Sequence changes in a minibinder against RsmD

The target is the bacterial 16S rRNA (guanine(966)-N(2))-methyltransferase RsmD: MSIRISGGRFKGQLIGSPQAANGVRPTTERVKLAIFSILRTCSVQDKSVLDLYSCTGALGLEAISRGAATVDMVEKNFKNYKLILENVKKLDVQDVAKVYKSTVKDFLNHINKKYELILVDPPFELNEWESILMNICHRGILNNGGVLVAEHSSGLSLEKKYGELEMSDQRKYGDSLVSFFEVCNG

The starting design is a 65-residue helical minibinder: DEEKRAMFEDMYQHSSEFKELVDRMKREFRRDGGPSPESLRELRELMNDDEEMIRFILAHVRANA

Predicted complex (target, then binder):
Amino acid sequence: MSIRISGGRFKGQLIGSPQAANGVRPTTERVKLAIFSILRTCSVQDKSVLDLYSCTGALGLEAISRGAATVDMVEKNFKNYKLILENVKKLDVQDVAKVYKSTVKDFLNHINKKYELILVDPPFELNEWESILMNICHRGILNNGGVLVAEHSSGLSLEKKYGELEMSDQRKYGDSLVSFFEVCNG
Amino acid sequence: DEEKRAMFEDMYQHSSEFKELVDRMKREFRRDGGPSPESLRELRELMNDDEEMIRFILAHVRANA
Repeated sequence: MSIRISGGRFKGQLIGSPQAANGVRPTTERVKLAIFSILRTCSVQDKSVLDLYSCTGALGLEAISRGAATVDMVEKNFKNYKLILENVKKLDVQDVAKVYKSTVKDFLNHINKKYELILVDPPFELNEWESILMNICHRGILNNGGVLVAEHSSGLSLEKKYGELEMSDQRKYGDSLVSFFEVCNG
Repeated sequence: DEEKRAMFEDMYQHSSEFKELVDRMKREFRRDGGPSPESLRELRELMNDDEEMIRFILAHVRANA
């Protein structure tokens, strides 16, 4: 199965996607296009990006195609991890894309980097949103002026604020909500 | 092989579950000459039964036990 890069220098290129039997549901092309349309170039160009629950790397690789300086991609499943590595190699972006085989929890507890854009697209059954967002806030992982993008089920209500992270926008796409957070200087 | 070694180092550095398993298997190799059945089962689960990667990890752990 394949996913299409929708914009930037790799527009139209295909990357590998897992079979549906692996229980992975990639972000729809429509939602991905919407996220990057809302973010605008200034939120992506030359920025450091974190892609949590990366799955195929679709969001992180889209960010690189659109001019991100670096992308760190986190995926716990070994088959998906290998797939992301293959996609990174296919696009020849190994020098700016790093793939971590890790749970998001372990990654966030051990990383000593800060990011200007954080993309969070977990399985819809995830019930750890507060824990993840509070960890990102408390660890200062999102830079001031940075953006965190959370894709979640429309049946799930995220809070407007998690510590210093404050929701600045929210958009609905079918059964999905995309929530945008920024650091609030309280 | 270079790719498998790179994957091993990444997992050892960034996955606490993998690190704990590897460290336990090192002790088991020293004590018993090989991993316990429980450690093997965990390894297969973590690697989604990727036989080539499992063989690489076991050989690497044995050599460094």

The site spans a target helix bearing Phe78, Lys79, Tyr81, Lys82 and Leu85, the adjacent strand with Tyr100 and Lys101, and Asp106 beyond it. The binder lays its first helix across this surface and gathers Met7, Met11, Met47, Asp50 and Met53 around the target's Phe78. All structures and binding effects here are computed predictions, not experimental observations.

1. The change p.Asp10Ile, in the binder's first helix, replaces a carboxylate that hydrogen-bonds to the target's Tyr81. Predicted binding is much weaker than for the starting design, and the mutant cannot be placed reliably. Isoleucine offers no side-chain hydrogen bonds, so the position probably needs a polar group.

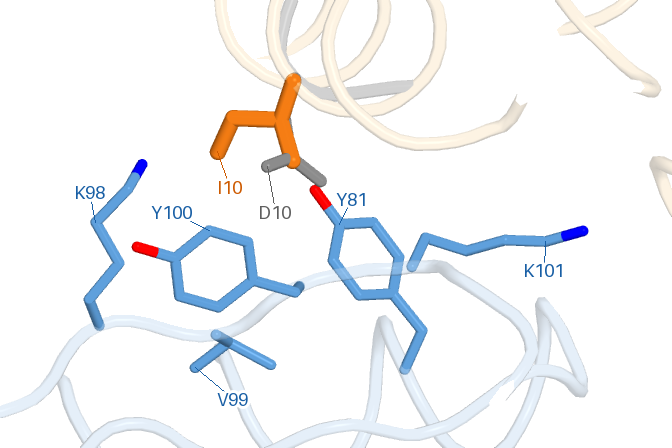
The change p.Asp10Ile overlaid on the starting pose near Tyr81 and Lys101, with the old side chain gray, the new one orange and target residues blue. Dashes in these pictures mark polar contacts in a single prediction; only those that persist from model to model count as bonds in the text.

2. In the second helix, binder Ser16 hydrogen-bonds to the target's Asp106 through both backbone and side chain. Changing it with p.Ser16Asp is predicted to destabilize the complex severely, and no dependable pose emerges. A larger group likely crowds this close approach, and setting one carboxylate against another would add repulsion.

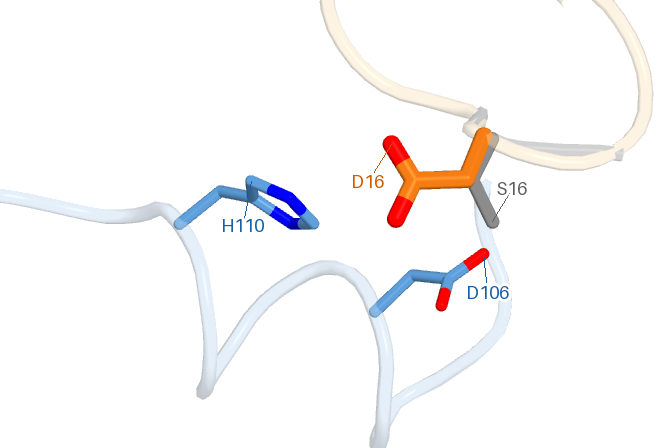
The change p.Ser16Asp superposed on the starting pose, with target Asp106 and His110.

3. The change p.Ser15Gln alters the loop just before that helix, where the serine only grazes the target's Lys101 and Asp106. It is predicted to be very harmful, leaving the binding mode uncertain. Such light contacts do not explain the loss, though the short turn may need a small residue.

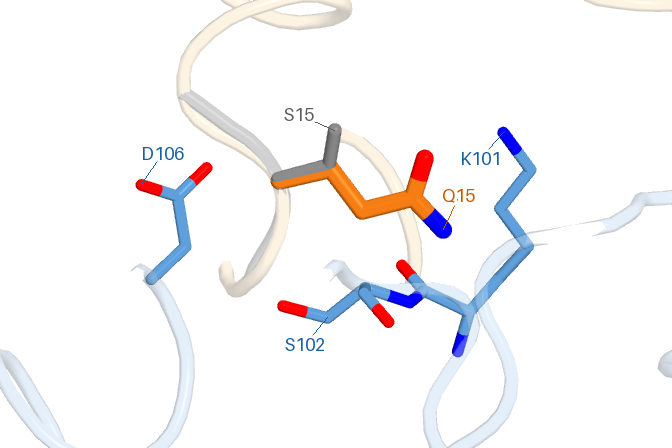
The change p.Ser15Gln overlaid on the starting pose beside target Lys101, Ser102 and Asp106.

4. Binder Glu17, in the second helix, makes only glancing contact with the target's Asp106. The mutant p.Glu17Val has far weaker predicted binding and no trustworthy placement. The cause may lie within the binder, since glutamate suits the start of a helix and β-branched valine is a poorer helix former.

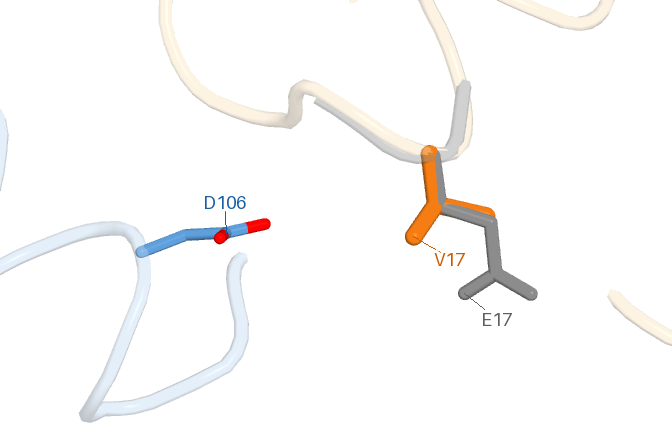
The change p.Glu17Val superposed on the starting pose near target Asp106.

5. With p.Met47Asp, an acid replaces a third-helix methionine that rests against the target's Phe78. The change is predicted to be strongly deleterious, and the pose becomes unreliable. Aspartate is short and costly to strip of water, so it is presumably a poor cover for an aromatic ring.

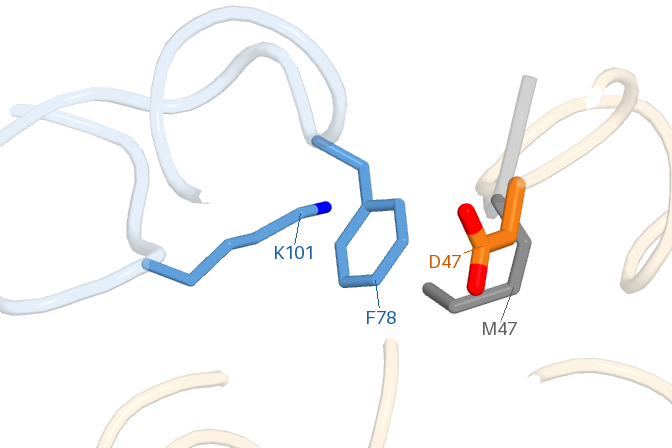
The change p.Met47Asp overlaid on the starting pose, with target Phe78 and Lys101.

6. The change p.Met47Tyr puts an aromatic side chain at that same contact with Phe78. It is predicted to be harmful, though less so than aspartate, and again there is no convincing pose. Tyrosine keeps a nonpolar surface, but its rigid ring may not adapt to the phenylalanine as methionine does.

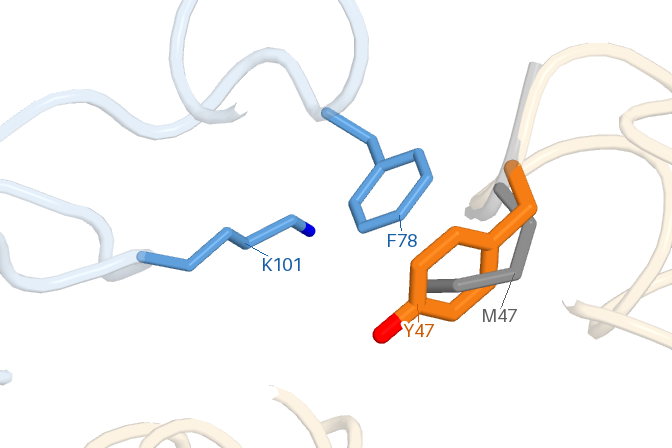
The change p.Met47Tyr superposed on the starting pose beside target Phe78 and Lys101.

7. Binder Met11 reaches from the first helix to the target's Phe78 and Lys101, and p.Met11Lys gives it a positive charge at similar length. Predicted binding is much weaker, with no well-defined arrangement of the two proteins. The likely cost is a charge in a nonpolar contact, next to a target lysine.

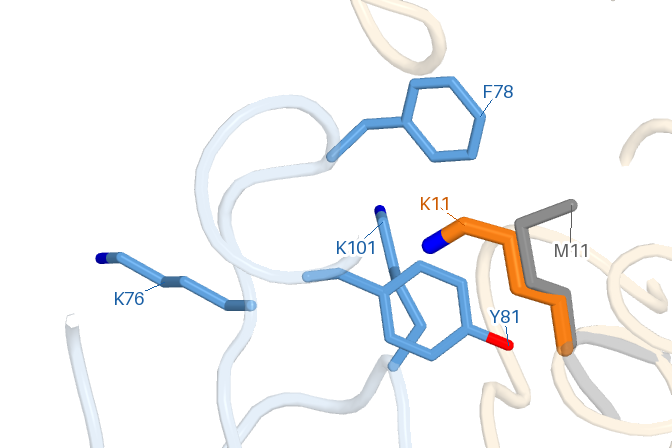
The change p.Met11Lys overlaid on the starting pose among target Lys76, Phe78, Tyr81 and Lys101.

8. The change p.Asn48Ser shortens a binder loop residue that hydrogen-bonds to the backbone of the target's Phe78 and Lys79 and leans on Lys79. It is predicted to stabilize the complex, and this mutant becomes the current lead. Serine keeps the packing on Lys79 but gives up the hydrogen bonds, while binder Glu3 gains a salt bridge to target Lys89. The local contacts do not explain the gain; a smaller residue may let the binder settle differently.

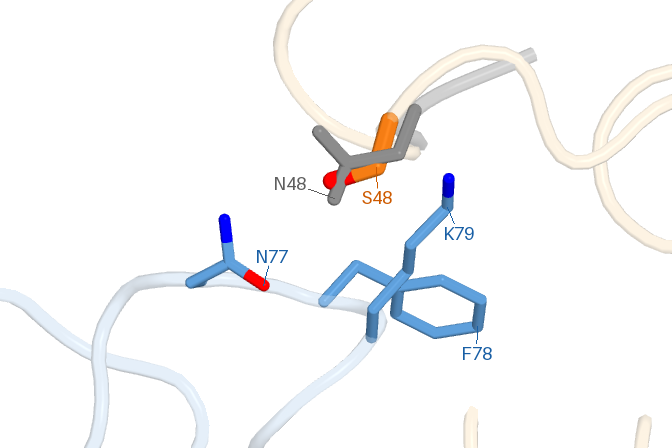
The change p.Asn48Ser beside target Asn77, Phe78 and Lys79.

9. In the same loop, binder Asp50 sits against the target's Phe78 and forms a salt bridge with Lys82. Adding p.Asp50Met to the current lead is predicted to be highly deleterious, and the pose is no longer credible. Methionine could still pack on the ring but cannot pair with lysine, which suggests that the charge matters.

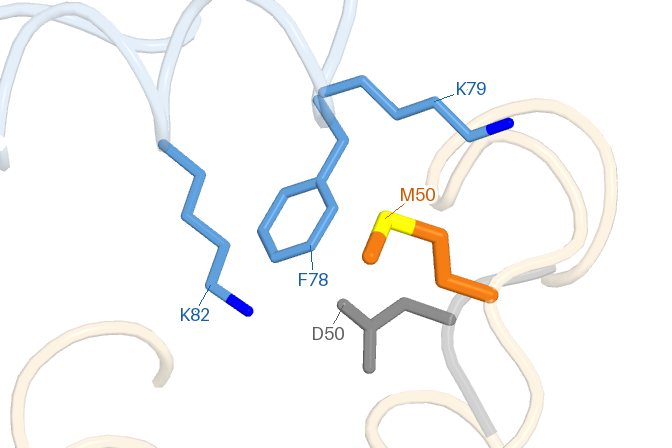
The change p.Asp50Met near target Phe78, Lys79 and Lys82.

10. Binder Met7, in the first helix, lies across the target's Phe78, Tyr81 and Leu85 in the current lead. The change p.Met7Val is predicted to destabilize the complex greatly, and the mutant finds no reliable position. Valine is hydrophobic, but probably too short and branched to span this patch.

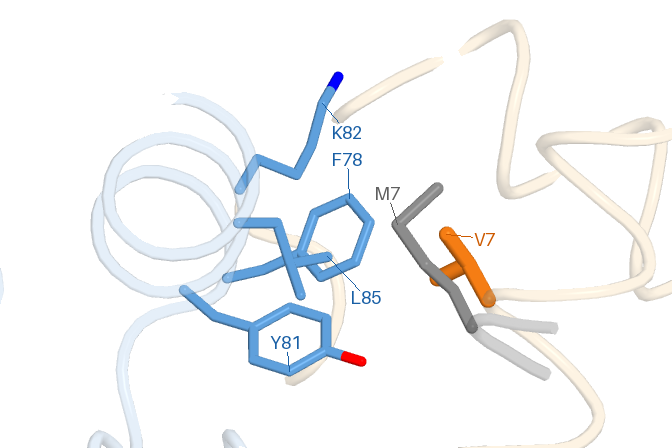
The change p.Met7Val, with target Phe78, Tyr81, Lys82 and Leu85.

11. The change p.His14Trp enlarges a ring at the end of the binder's first helix, where histidine contacts only the target's Tyr100. It is predicted to be beneficial, so the current lead now carries Ser48 and Trp14. Tryptophan keeps Tyr100, extends to Phe107, His110 and Ile111, and has a backbone hydrogen bond with target Ser102. The indole appears to fill a largely aromatic recess that histidine leaves open, outweighing the loss of Ser48's contact with Lys79.

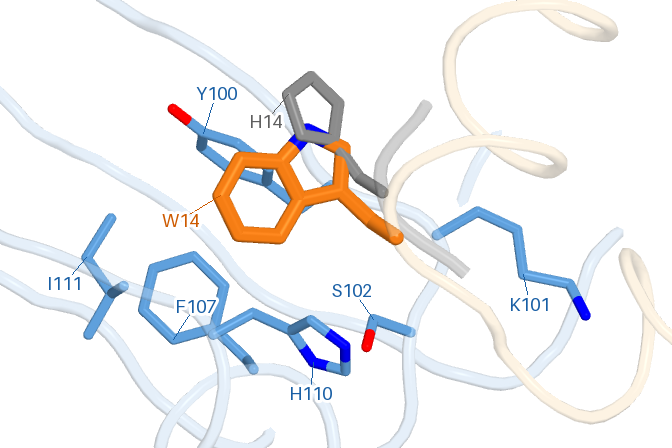
The change p.His14Trp among target Tyr100, Ser102, Phe107, His110 and Ile111.

12. With p.Met7Phe, a ring replaces the methionine that covers the target's Phe78, Tyr81 and Leu85. Predicted binding is far weaker than for the current lead. The binder adopts a different pose, with Phe7 against target Arg30 and Ala34. A broad, rigid side chain apparently does not fit the original patch.

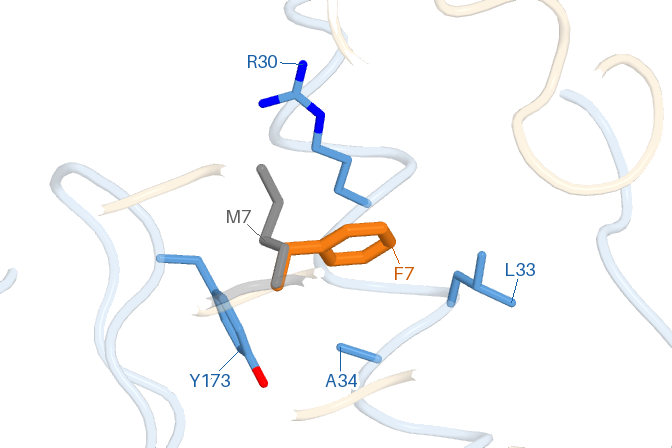
The change p.Met7Phe near target Arg30, Leu33, Ala34 and Tyr173, with the earlier binder overlaid on the mutant's pose.

13. The change p.Met7Leu places a hydrophobic residue of similar volume at that contact with Phe78, Tyr81 and Leu85. It is predicted to be very harmful. Leucine retains only Tyr81, and the salt bridge from binder Glu3 to target Lys89 disappears. Reach and flexibility seem to count for more here than hydrophobicity alone.

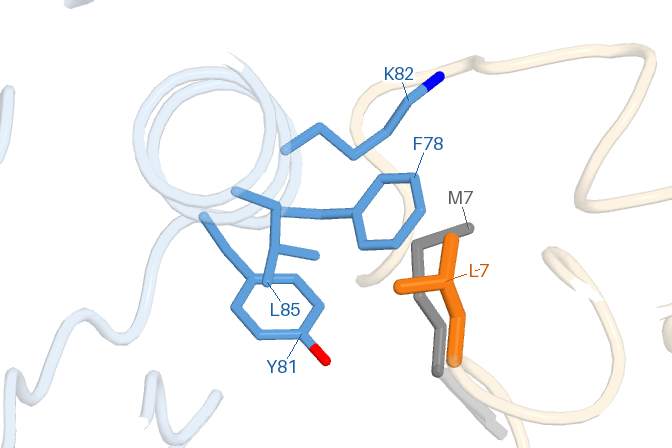
The change p.Met7Leu beside target Phe78, Tyr81, Lys82 and Leu85.

14. In p.Met7Arg, the methionine on this same nonpolar patch gives way to a long, charged residue. The change is predicted to be deleterious, but less so than valine, phenylalanine or leucine. Arginine packs against the target's Tyr81 and Leu85 and hydrogen-bonds to Tyr81, while the Phe78 contact and the Glu3 salt bridge are lost. Its unbranched stem probably mimics methionine in part.

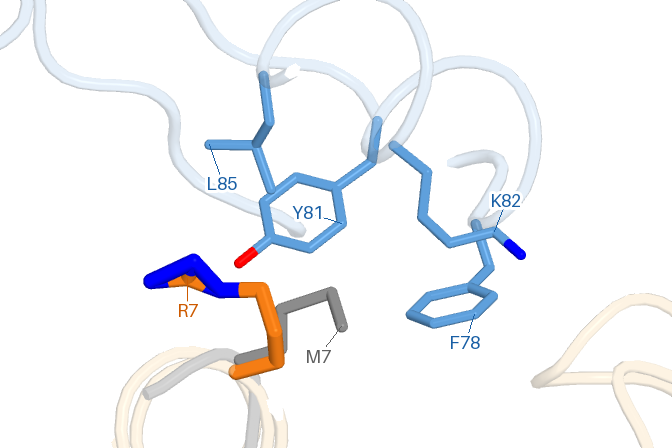
The change p.Met7Arg, with target Phe78, Tyr81, Lys82 and Leu85.

15. The change p.Ser16Asn puts a neutral amide where the binder's serine hydrogen-bonds to the target's Asp106. It is predicted to destabilize the complex markedly. Yet asparagine keeps those bonds, packs against Asp106 and adds a hydrogen bond to His110, so the contacts do not account for the result. As aspartate also fares badly, size may be the shared problem.

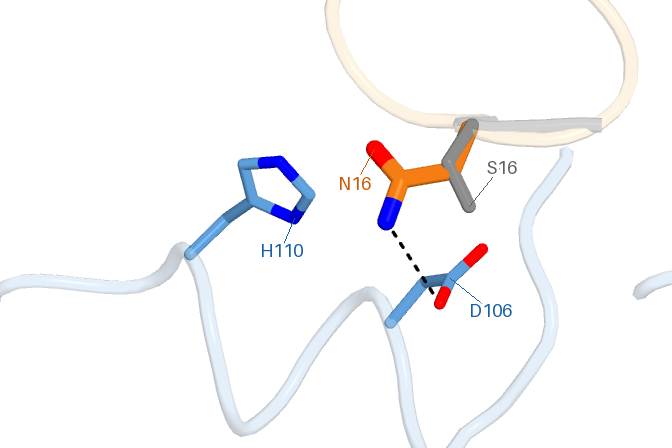
The change p.Ser16Asn next to target Asp106 and His110.

16. Binder Leu46, in the third helix, just brushes the target's Phe78 and Lys101. The change p.Leu46Met is predicted to be neutral, and the current lead stays as it is. Methionine makes the same faint contacts, as one might expect for a conservative exchange at the margin of the interface.

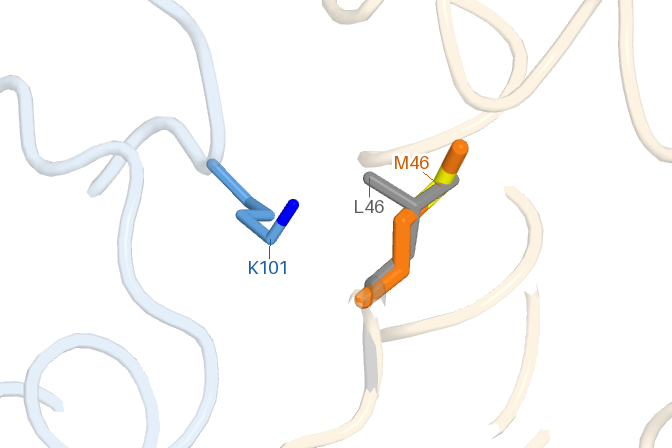
The change p.Leu46Met near target Lys101.

17. In the current lead, binder Asp10 packs against the target's Tyr81 and hydrogen-bonds to both Tyr81 and the backbone of Lys101. With p.Asp10Asn, predicted binding is much stronger, and the change is kept. Asparagine gives up the hydrogen bond to Tyr81 but still packs on it, and now bonds to the backbone of both Val99 and Lys101. An amide can donate as well as accept, which likely suits the exposed strand edge better than aspartate, which only accepts, or isoleucine, which does neither.

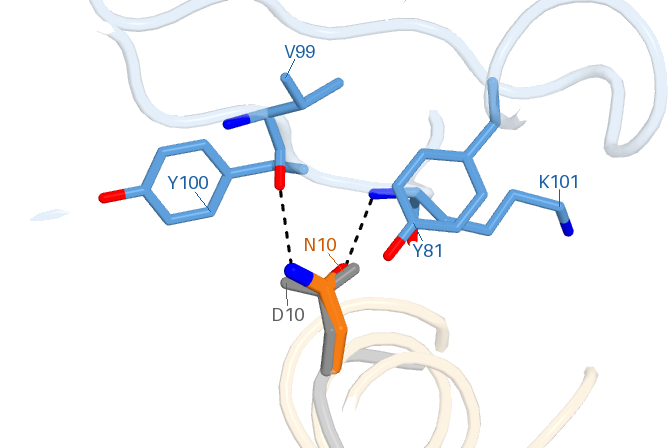
The change p.Asp10Asn, with target Tyr81, Val99, Tyr100 and Lys101.

The best design combines p.Asn48Ser, p.His14Trp and p.Asp10Asn. Its predicted binding is much stronger than that of the starting design, and its interface is modelled with confidence: DEEKRAMFENMYQWSSEFKELVDRMKREFRRDGGPSPESLRELRELMSDDEEMIRFILAHVRANA

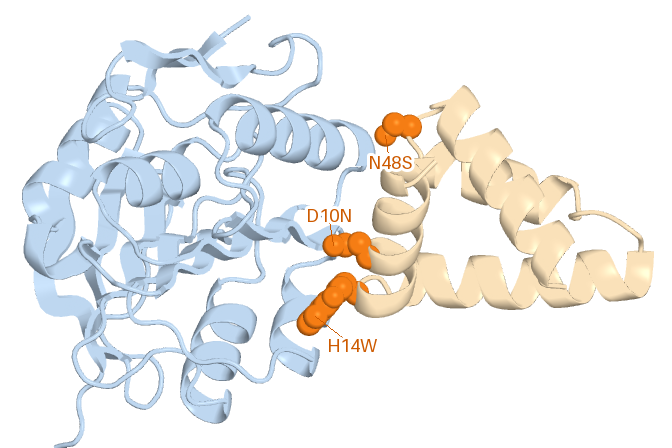
The whole final complex, with the target pale blue, the binder pale orange and the side chains that differ from the start as orange spheres.

The predictions favor a flexible, nonpolar cover for the target's Phe78, supplied by binder Met7, Met11, Met47 and Met53, although position 53 is untested. Met7 also spans Tyr81 and Leu85, and branched, aromatic and charged replacements all do worse. Beside this cluster, binder position 50 is best left acidic to pair with target Lys82.

Along the first helix, the predictions favor an amide at binder position 10 for the backbone of target Val99 and Lys101, and a large aromatic at 14 for the recess lined by Tyr100, Phe107, His110 and Ile111. Position 16 suits a small hydroxyl that can approach Asp106 closely. Serine is preferred to asparagine at 48, although it makes no appreciable target contact in the final model, and position 46 tolerates leucine or methionine.

The predictions argue against charge at binder positions 7, 11 and 47, a rigid ring at 7 or 47, a purely nonpolar residue at 10 or 50, and extra bulk at 16. They also favor keeping Ser15 and Glu17, which contact the target only lightly but may hold the neighboring residues in place.